# Nanobody variants against a chytrid beta/gamma crystallin domain protein

The target was a beta/gamma crystallin 'Greek key' domain-containing protein from Chytridiomycetes.

Target sequence: MKIPAIAAVIGLLATPSLAFQLDVYTQDNYAGQHKSLTNTGSLSGQYHSYKWQGTRSGHCVQFCNSNRDLGYRCDDYSNNAIWFTKAIVYKYPNKPGC

Starting nanobody, numbered sequentially along the chain: QVQLVESGGGSVQPGESLRLSCQASGRISDLDSMAWYRQAPGKQRELVARIFRGGYTYYGDSAWGRFTISRDNTRNTVYLQMTSLNVEDTAVYYCNGEIQKVIGPGDAENYWGRGTQVTVSS

Predicted complex (target, then binder):
Amino acid sequence: MKIPAIAAVIGLLATPSLAFQLDVYTQDNYAGQHKSLTNTGSLSGQYHSYKWQGTRSGHCVQFCNSNRDLGYRCDDYSNNAIWFTKAIVYKYPNKPGC
Amino acid sequence: QVQLVESGGGSVQPGESLRLSCQASGRISDLDSMAWYRQAPGKQRELVARIFRGGYTYYGDSAWGRFTISRDNTRNTVYLQMTSLNVEDTAVYYCNGEIQKVIGPGDAENYWGRGTQVTVSS
């Protein structure tokens, strides 16, 4: 009985890059109108809740109320927020201003 | 409040290795990230490496490929393994811990150690 050797073929199993996603909502408790961002960039509007999924992605989200810096998150975090008018997804360590 | 104490610095020759340690007084799992910075004489302090609570690691250009940041939550310690050291790595190395703030005004809280000297000379 001949059993062919396996494992000599390099599988093209790419190590998955950890994806990231920002979801923003115009009302508390993830309600109202909804926008998402899965690339670097920004979302502008009037938002009151968010979900950030970015753990191990090398990306973070910065929150702004007009020109006021409301802080940032790099690991997963979701909450009702005070008003924010912009959220900016960026690659660490290049934290943007508002 | 968190206190950070660095150790493991010293004098070495080019090409050698050192491991720096940073012991925290509180649980390091309560910090959103921990980092190593360094400052050489006459230069601005620079980020060497950062490890986030979720496990992402970042390395500055000076450290990439040669240094490894890691943490041990049970020993409440973060490490910097440095290899292939050269004279440009001579600096005081500082441990940093960060608690990030979002929602409302306020900067992140940052905690700093007193630093440990690394000297690379032939």

All structures and binding outcomes here are predictions from modeled interfaces, not measurements.

## Phe52 to Ile, Tyr58 to Met

Isoleucine in place of Phe52 and methionine in place of Tyr58 were evaluated together, and the prediction for binding was strongly unfavorable. In the starting design, these CDR2 rings flanked the target's Tyr92, with Phe52 also touching target Cys74 and Tyr58 touching target Pro93. The variant had no reliable pose, perhaps because aliphatic chains could not replace those flat surfaces.

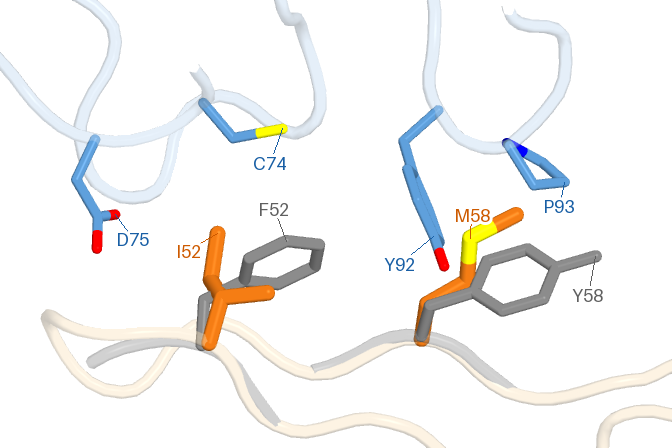
Ile52 and Met58 overlaid on the earlier pose near target Cys74, Asp75, Tyr92 and Pro93, with old side chains gray, new ones orange and target residues blue. The close-ups each come from a single predicted structure, whose polar contacts are dashed; the text follows the consensus of the predictions, so the two can differ.

## Tyr58 to Thr, Gly104 to Ser

The variant with threonine in place of Tyr58 and serine in place of Gly104 was predicted to lower affinity sharply. It could not be placed with confidence. Threonine probably covered less of the target's Tyr92 and Pro93, while serine may have constrained CDR3 where glycine had grazed target Leu70 and Ile82.

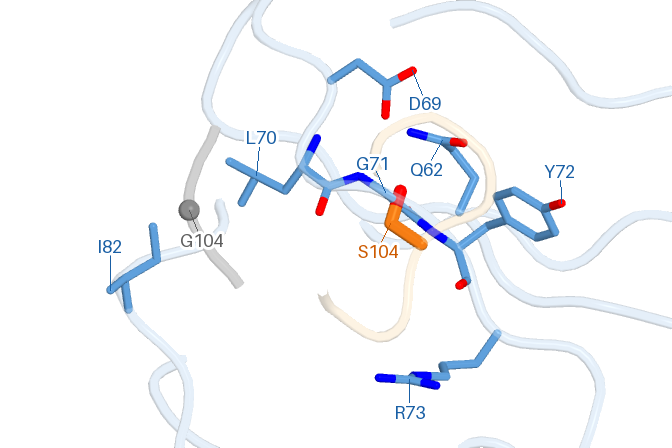
Ser104 overlaid on the earlier pose near target Leu70, Gly71 and Ile82.

## Tyr58 to Phe, Lys101 to Phe

With phenylalanine in place of both Tyr58 and Lys101, predicted binding was essentially unaffected. Phe58 kept the packing against the target's Tyr92 and Pro93, suggesting that the ring mattered more than its hydroxyl. In CDR3, Lys101 had made no stable contact, and Phe101 only brushed target Leu70, Gly71 and Tyr72. The starting design remained the best so far.

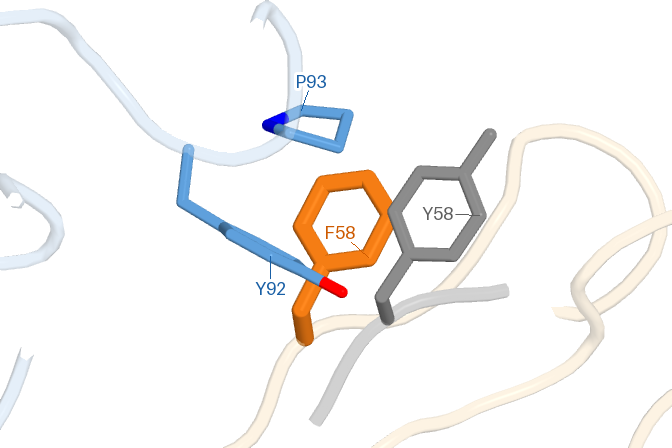
Phenylalanine in place of Tyr58, beside target Tyr92 and Pro93.

## Phe52 to Tyr, Gly55 to Asp

For tyrosine in place of Phe52 with aspartate in place of Gly55, the computed verdict was strongly unfavorable. No convincing pose emerged. The added hydroxyl may have fitted poorly against the target's Cys74 and Tyr92, or aspartate may have distorted the backbone through which Gly55 had hydrogen-bonded to target Arg56.

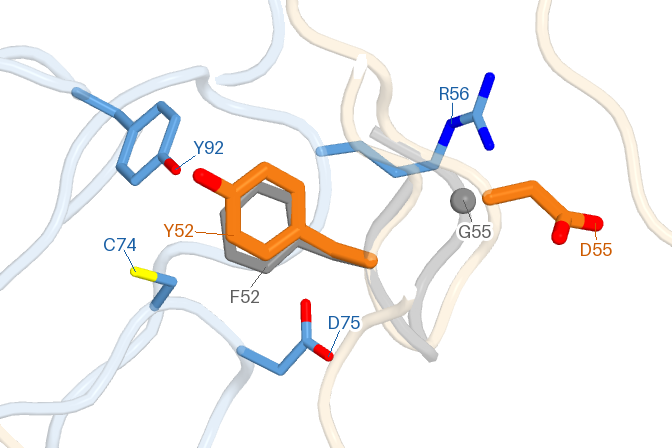
Tyr52 and Asp55 overlaid on the earlier pose near target Arg56, Cys74, Asp75 and Tyr92.

## Arg53 to Gly, Tyr56 to Phe

The variant with glycine in place of Arg53 and phenylalanine in place of Tyr56 was predicted to enhance affinity. Arg53 had hardly reached the target's Asp75, whereas Gly53 made a backbone hydrogen bond to it. The ring at binder position 56 kept its contact with target Gly58 and traded target Arg56 for Tyr92. The binder's Gln100 also gained a hydrogen bond to the backbone of target Tyr72.

Glycine may have let CDR2 settle closer, although neither change was tested alone. This became the best design so far.

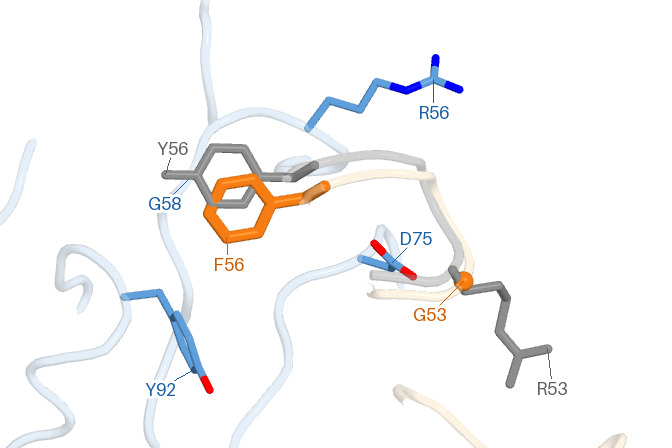
Gly53 and Phe56 with target Arg56, Gly58, Asp75 and Tyr92.

## Arg50 to Thr, Gly55 to Arg

With threonine in place of Arg50 and arginine in place of Gly55, predicted binding was worse. Thr50, in CDR2, preserved the hydrogen bond and packing with the target's Tyr92, and the binder's framework Leu47 gained contact with target Pro93. Arg55, however, put a positive charge near target Arg56, which Gly55 had only skimmed. Repulsion was a plausible cost.

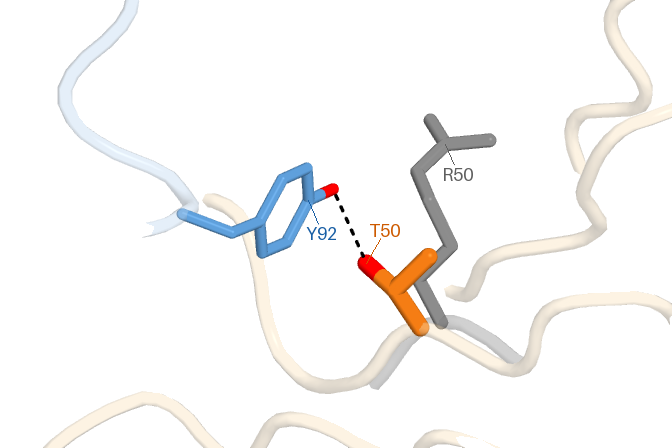
Threonine in place of Arg50, beside target Tyr92.

## Gly55 to Arg, Phe56 to Gly

Arginine in place of Gly55 was also evaluated with glycine in place of Phe56, and the prediction was unfavorable. Arg55 made a backbone hydrogen bond to the target's Arg56, but Gly56 lost the ring's packing on target Gly58 and Tyr92 and barely reached target Arg56. Either the lost packing or the added charge could have outweighed the bond.

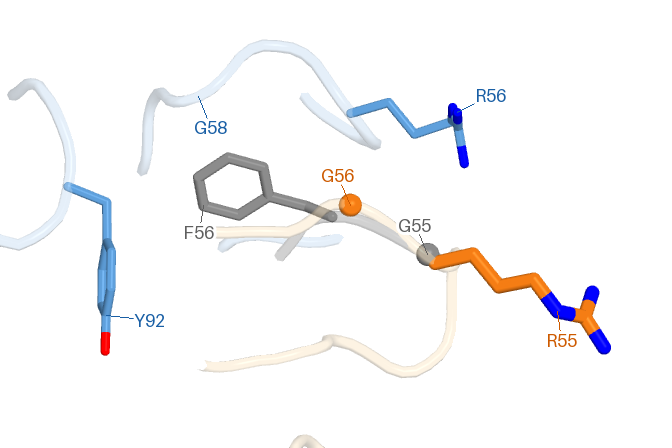
Arg55 and Gly56 with target Arg56, Gly58 and Tyr92.

## Phe52 to Met, Gln100 to Asp

The variant with methionine in place of Phe52 and aspartate in place of Gln100 was predicted to lower affinity greatly. It had no dependable pose. Methionine removed the ring lying against the target's Cys74 and Tyr92. Aspartate, shorter than glutamine and unable to donate a side-chain hydrogen bond, probably could not reproduce Gln100's packing and bonding at target Tyr72.

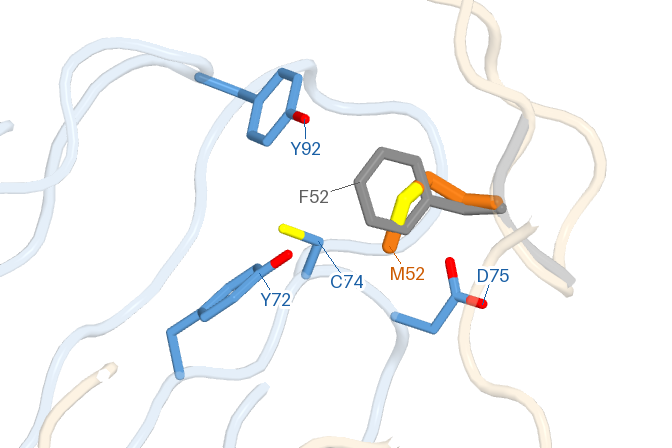
Met52 overlaid on the earlier pose near target Tyr72, Cys74, Asp75 and Tyr92.

## Arg50 to Thr, Phe56 to Gly

With threonine in place of Arg50 and glycine in place of Phe56, predicted binding was better. Thr50 again held the hydrogen bond and packing with the target's Tyr92, and the binder's Leu47 again reached target Pro93. Gly56 gave up the ring's contacts and only grazed target Arg56.

The compact threonine may have let the framework approach more closely. Both changes had fared worse when paired with Arg55, which pointed to that arginine as the liability. This variant became the best design so far.

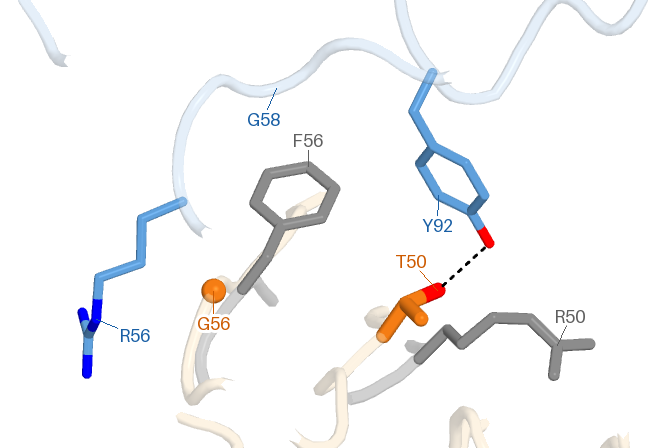
Thr50 and Gly56 with target Arg56, Gly58 and Tyr92.

## Glu98 to Asp, Val102 to Leu

For aspartate in place of Glu98 with leucine in place of Val102, the computed verdict was unfavorable. Asp98 kept the hydrogen bond to the target's Tyr72 but lost glutamate's packing against it. Val102 had rested on target Arg73, whereas Leu102 only brushed that residue and target Tyr50. Both CDR3 changes preserved the chemistry but apparently loosened the fit.

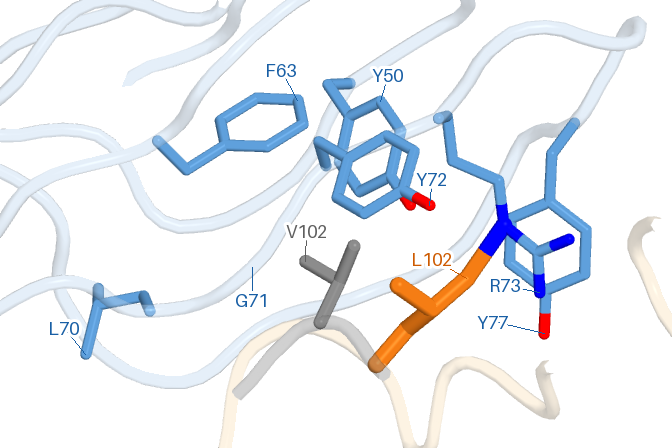
Leucine in place of Val102, near target Tyr50, Tyr72 and Arg73.

## Phe52 to Ile, Tyr58 to Phe

The variant with isoleucine in place of Phe52 and phenylalanine in place of Tyr58 was predicted to lower affinity severely. No trustworthy pose was found. Phe58 had kept its contacts in an earlier variant, so suspicion fell on Ile52, whose branched chain may not have matched the ring's fit against the target's Cys74 and Tyr92.

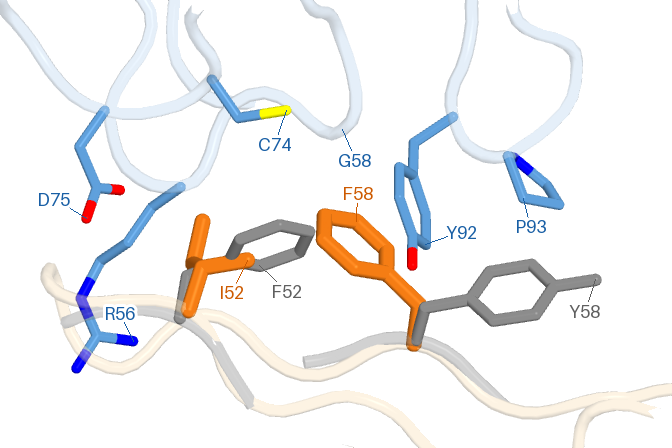
Ile52 and Phe58 overlaid on the earlier pose near target Cys74, Tyr92 and Pro93.

## Thr50 to Ile, Glu98 to Gln

With isoleucine in place of Thr50 and glutamine in place of Glu98, predicted binding was far worse. The complex could not be modeled confidently. Isoleucine lacked a polar group to hydrogen-bond with the target's Tyr92, and glutamine replaced the charged partner of target Tyr72 with a neutral one. Either could have undermined the interface.

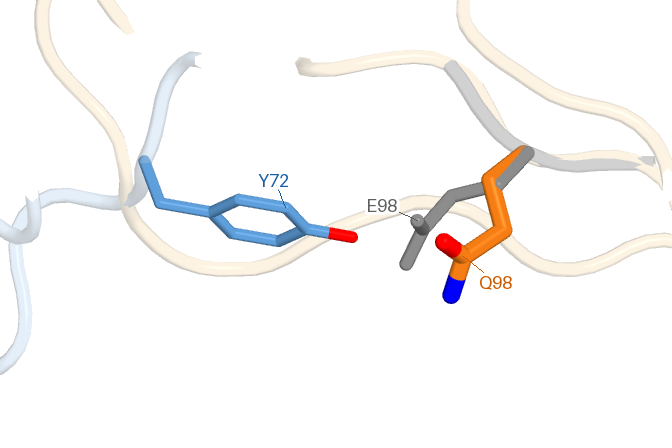
Gln98 overlaid on the earlier pose beside target Tyr72.

## Gly56 to Leu

Leucine in place of Gly56 was evaluated alone, and the prediction was strongly unfavorable. Glycine had barely met the target's Arg56, yet the variant had no reliable pose. The contacts did not explain this, and neither did size alone, since earlier designs had accommodated tyrosine and phenylalanine here.

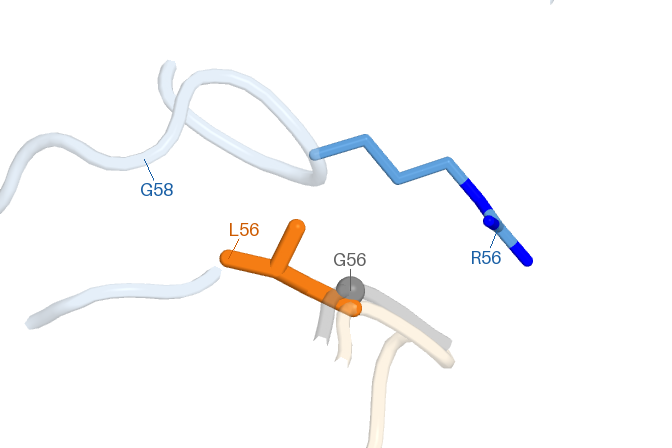
Leucine in place of Gly56, near target Arg56 and Gly58.

## Gly55 to Arg

The variant with only arginine in place of Gly55 was predicted to lower affinity. Both residues made just glancing contact with the target's Arg56, so no lost contact at this position accounted for the result. It did isolate arginine as a cost, perhaps from like-charge repulsion or from the loss of glycine's backbone freedom.

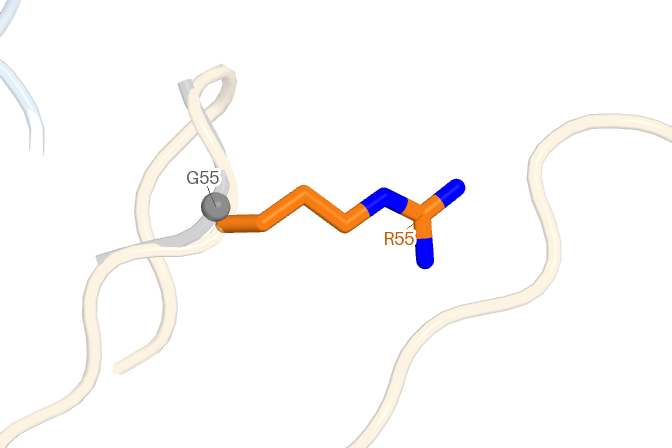
Arginine in place of Gly55, with the old binder overlaid on the new pose and no target residue near enough to draw.

## Gly54 to Tyr, Gly56 to Glu

With tyrosine in place of Gly54 and glutamate in place of Gly56, predicted binding was much worse. Gly54 had made backbone hydrogen bonds to the target's Arg56 and Asp75, and a bulky ring may have prevented that close approach. Glutamate might have complemented target Arg56, but the variant gave no credible pose in which to judge it.

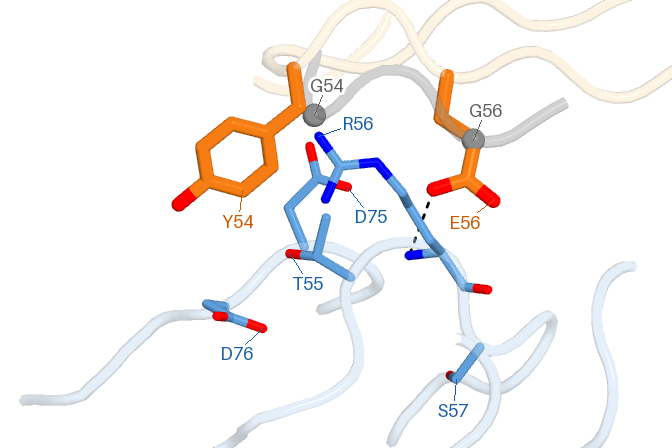
Tyr54 and Glu56 near target Thr55, Arg56 and Asp75.

## Pro105 to Leu

For leucine in place of Pro105, the computed verdict was favorable. Proline had made no lasting contact from this CDR3 position, whereas leucine packed against the target's Ile82. As the only change, it earned the credit, probably by burying nonpolar surface, though a freer backbone may also have helped. This became the best design so far.

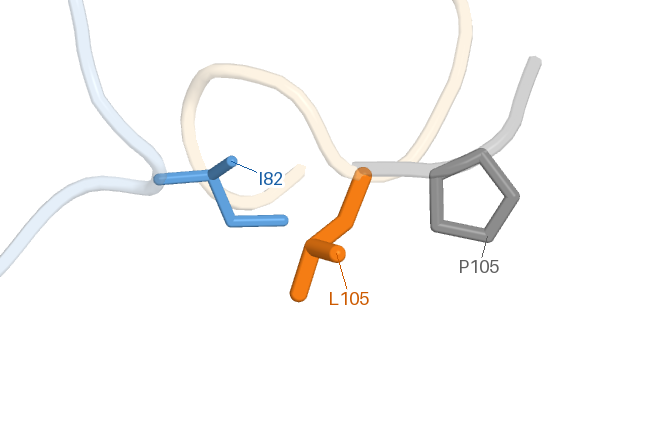
Leucine in place of Pro105, beside target Ile82.

## Thr50 to Met

The variant with methionine in place of Thr50 was predicted to lower affinity steeply. It had no convincing pose. Arginine and threonine, though very different in length, had both hydrogen-bonded to the target's Tyr92. Methionine, like isoleucine, was poorly equipped to do so, suggesting that this position needed a polar group.

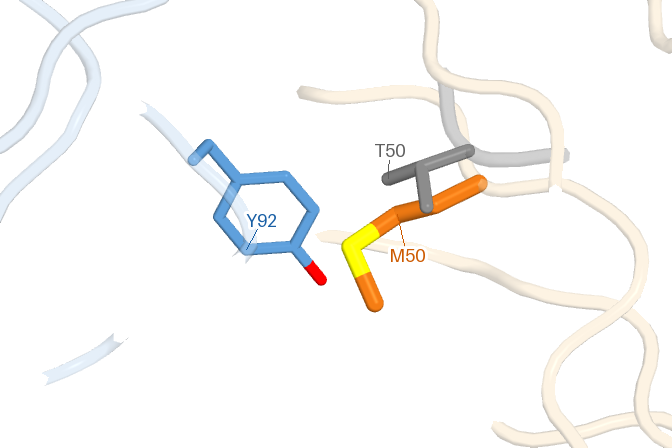
Methionine in place of Thr50, beside target Tyr92.

## Gln100 to Tyr, Gly104 to Trp

With tyrosine in place of Gln100 and tryptophan in place of Gly104, predicted binding was far worse. Tyr100 kept the packing on the target's Tyr72 and added target Arg73. Trp104 packed on target Ile82, but the backbone-to-backbone hydrogen bond between Gly104 and target Leu70 disappeared. The new packing may have come at the price of a displaced CDR3 backbone.

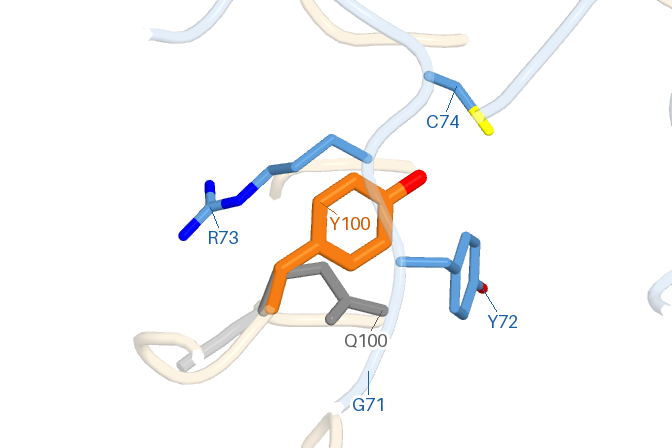
Tyrosine in place of Gln100, near target Gly71, Tyr72, Arg73 and Cys74.

## The final design

The best design overall carried threonine in place of Arg50, glycine in place of both Arg53 and Tyr56, and leucine in place of Pro105. It was predicted to bind far better than the starting nanobody, with a confidently modeled interface.

Final sequence: QVQLVESGGGSVQPGESLRLSCQASGRISDLDSMAWYRQAPGKQRELVATIFGGGGTYYGDSAWGRFTISRDNTRNTVYLQMTSLNVEDTAVYYCNGEIQKVIGLGDAENYWGRGTQVTVSS

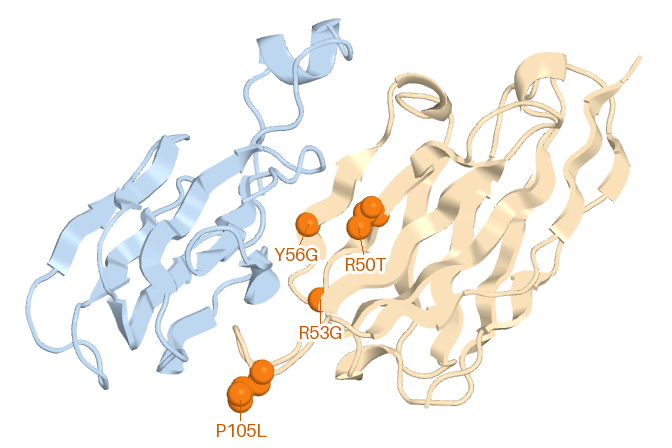
The whole final complex, with the target pale blue, the binder pale orange and side chains that differ from the start as orange spheres.

## What this target wants from a binder

Around the target's Tyr92 and Pro93, the predictions favored a hydrogen-bonding side chain at binder position 50, phenylalanine at 52 and an aromatic ring at 58, supported by framework Leu47. Every variant that replaced Phe52 fared far worse, although each carried a second change. At the target's Arg56 and Asp75, they favored a glycine-rich CDR2, with binder Gly53 and Gly54 bonding through the backbone.

Along the target's strand from Leu70 to Arg73, the favored binder offered Glu98 and Gln100 to Tyr72, and met Arg73 with a salt bridge from CDR1 Asp32 and a backbone hydrogen bond from Lys101. Binder Gly104 paired with the backbone of target Leu70. Nonpolar side chains suited positions 103 and 105: Ile103 packed against target Tyr50, Phe63, Leu70, Gly71, Tyr72 and Ala81, while Leu105 covered target Ile82.

Single changes argued against methionine at binder position 50, arginine at 55 and leucine at 56. Paired changes, less decisively, argued against shortening Glu98 or Gln100, removing the ring at 58, or adding side chains at Gly54 or Gly104. Overall, the predictions favored keeping the aromatic contacts and close backbone approaches while adding nonpolar contact beside the target's Ile82.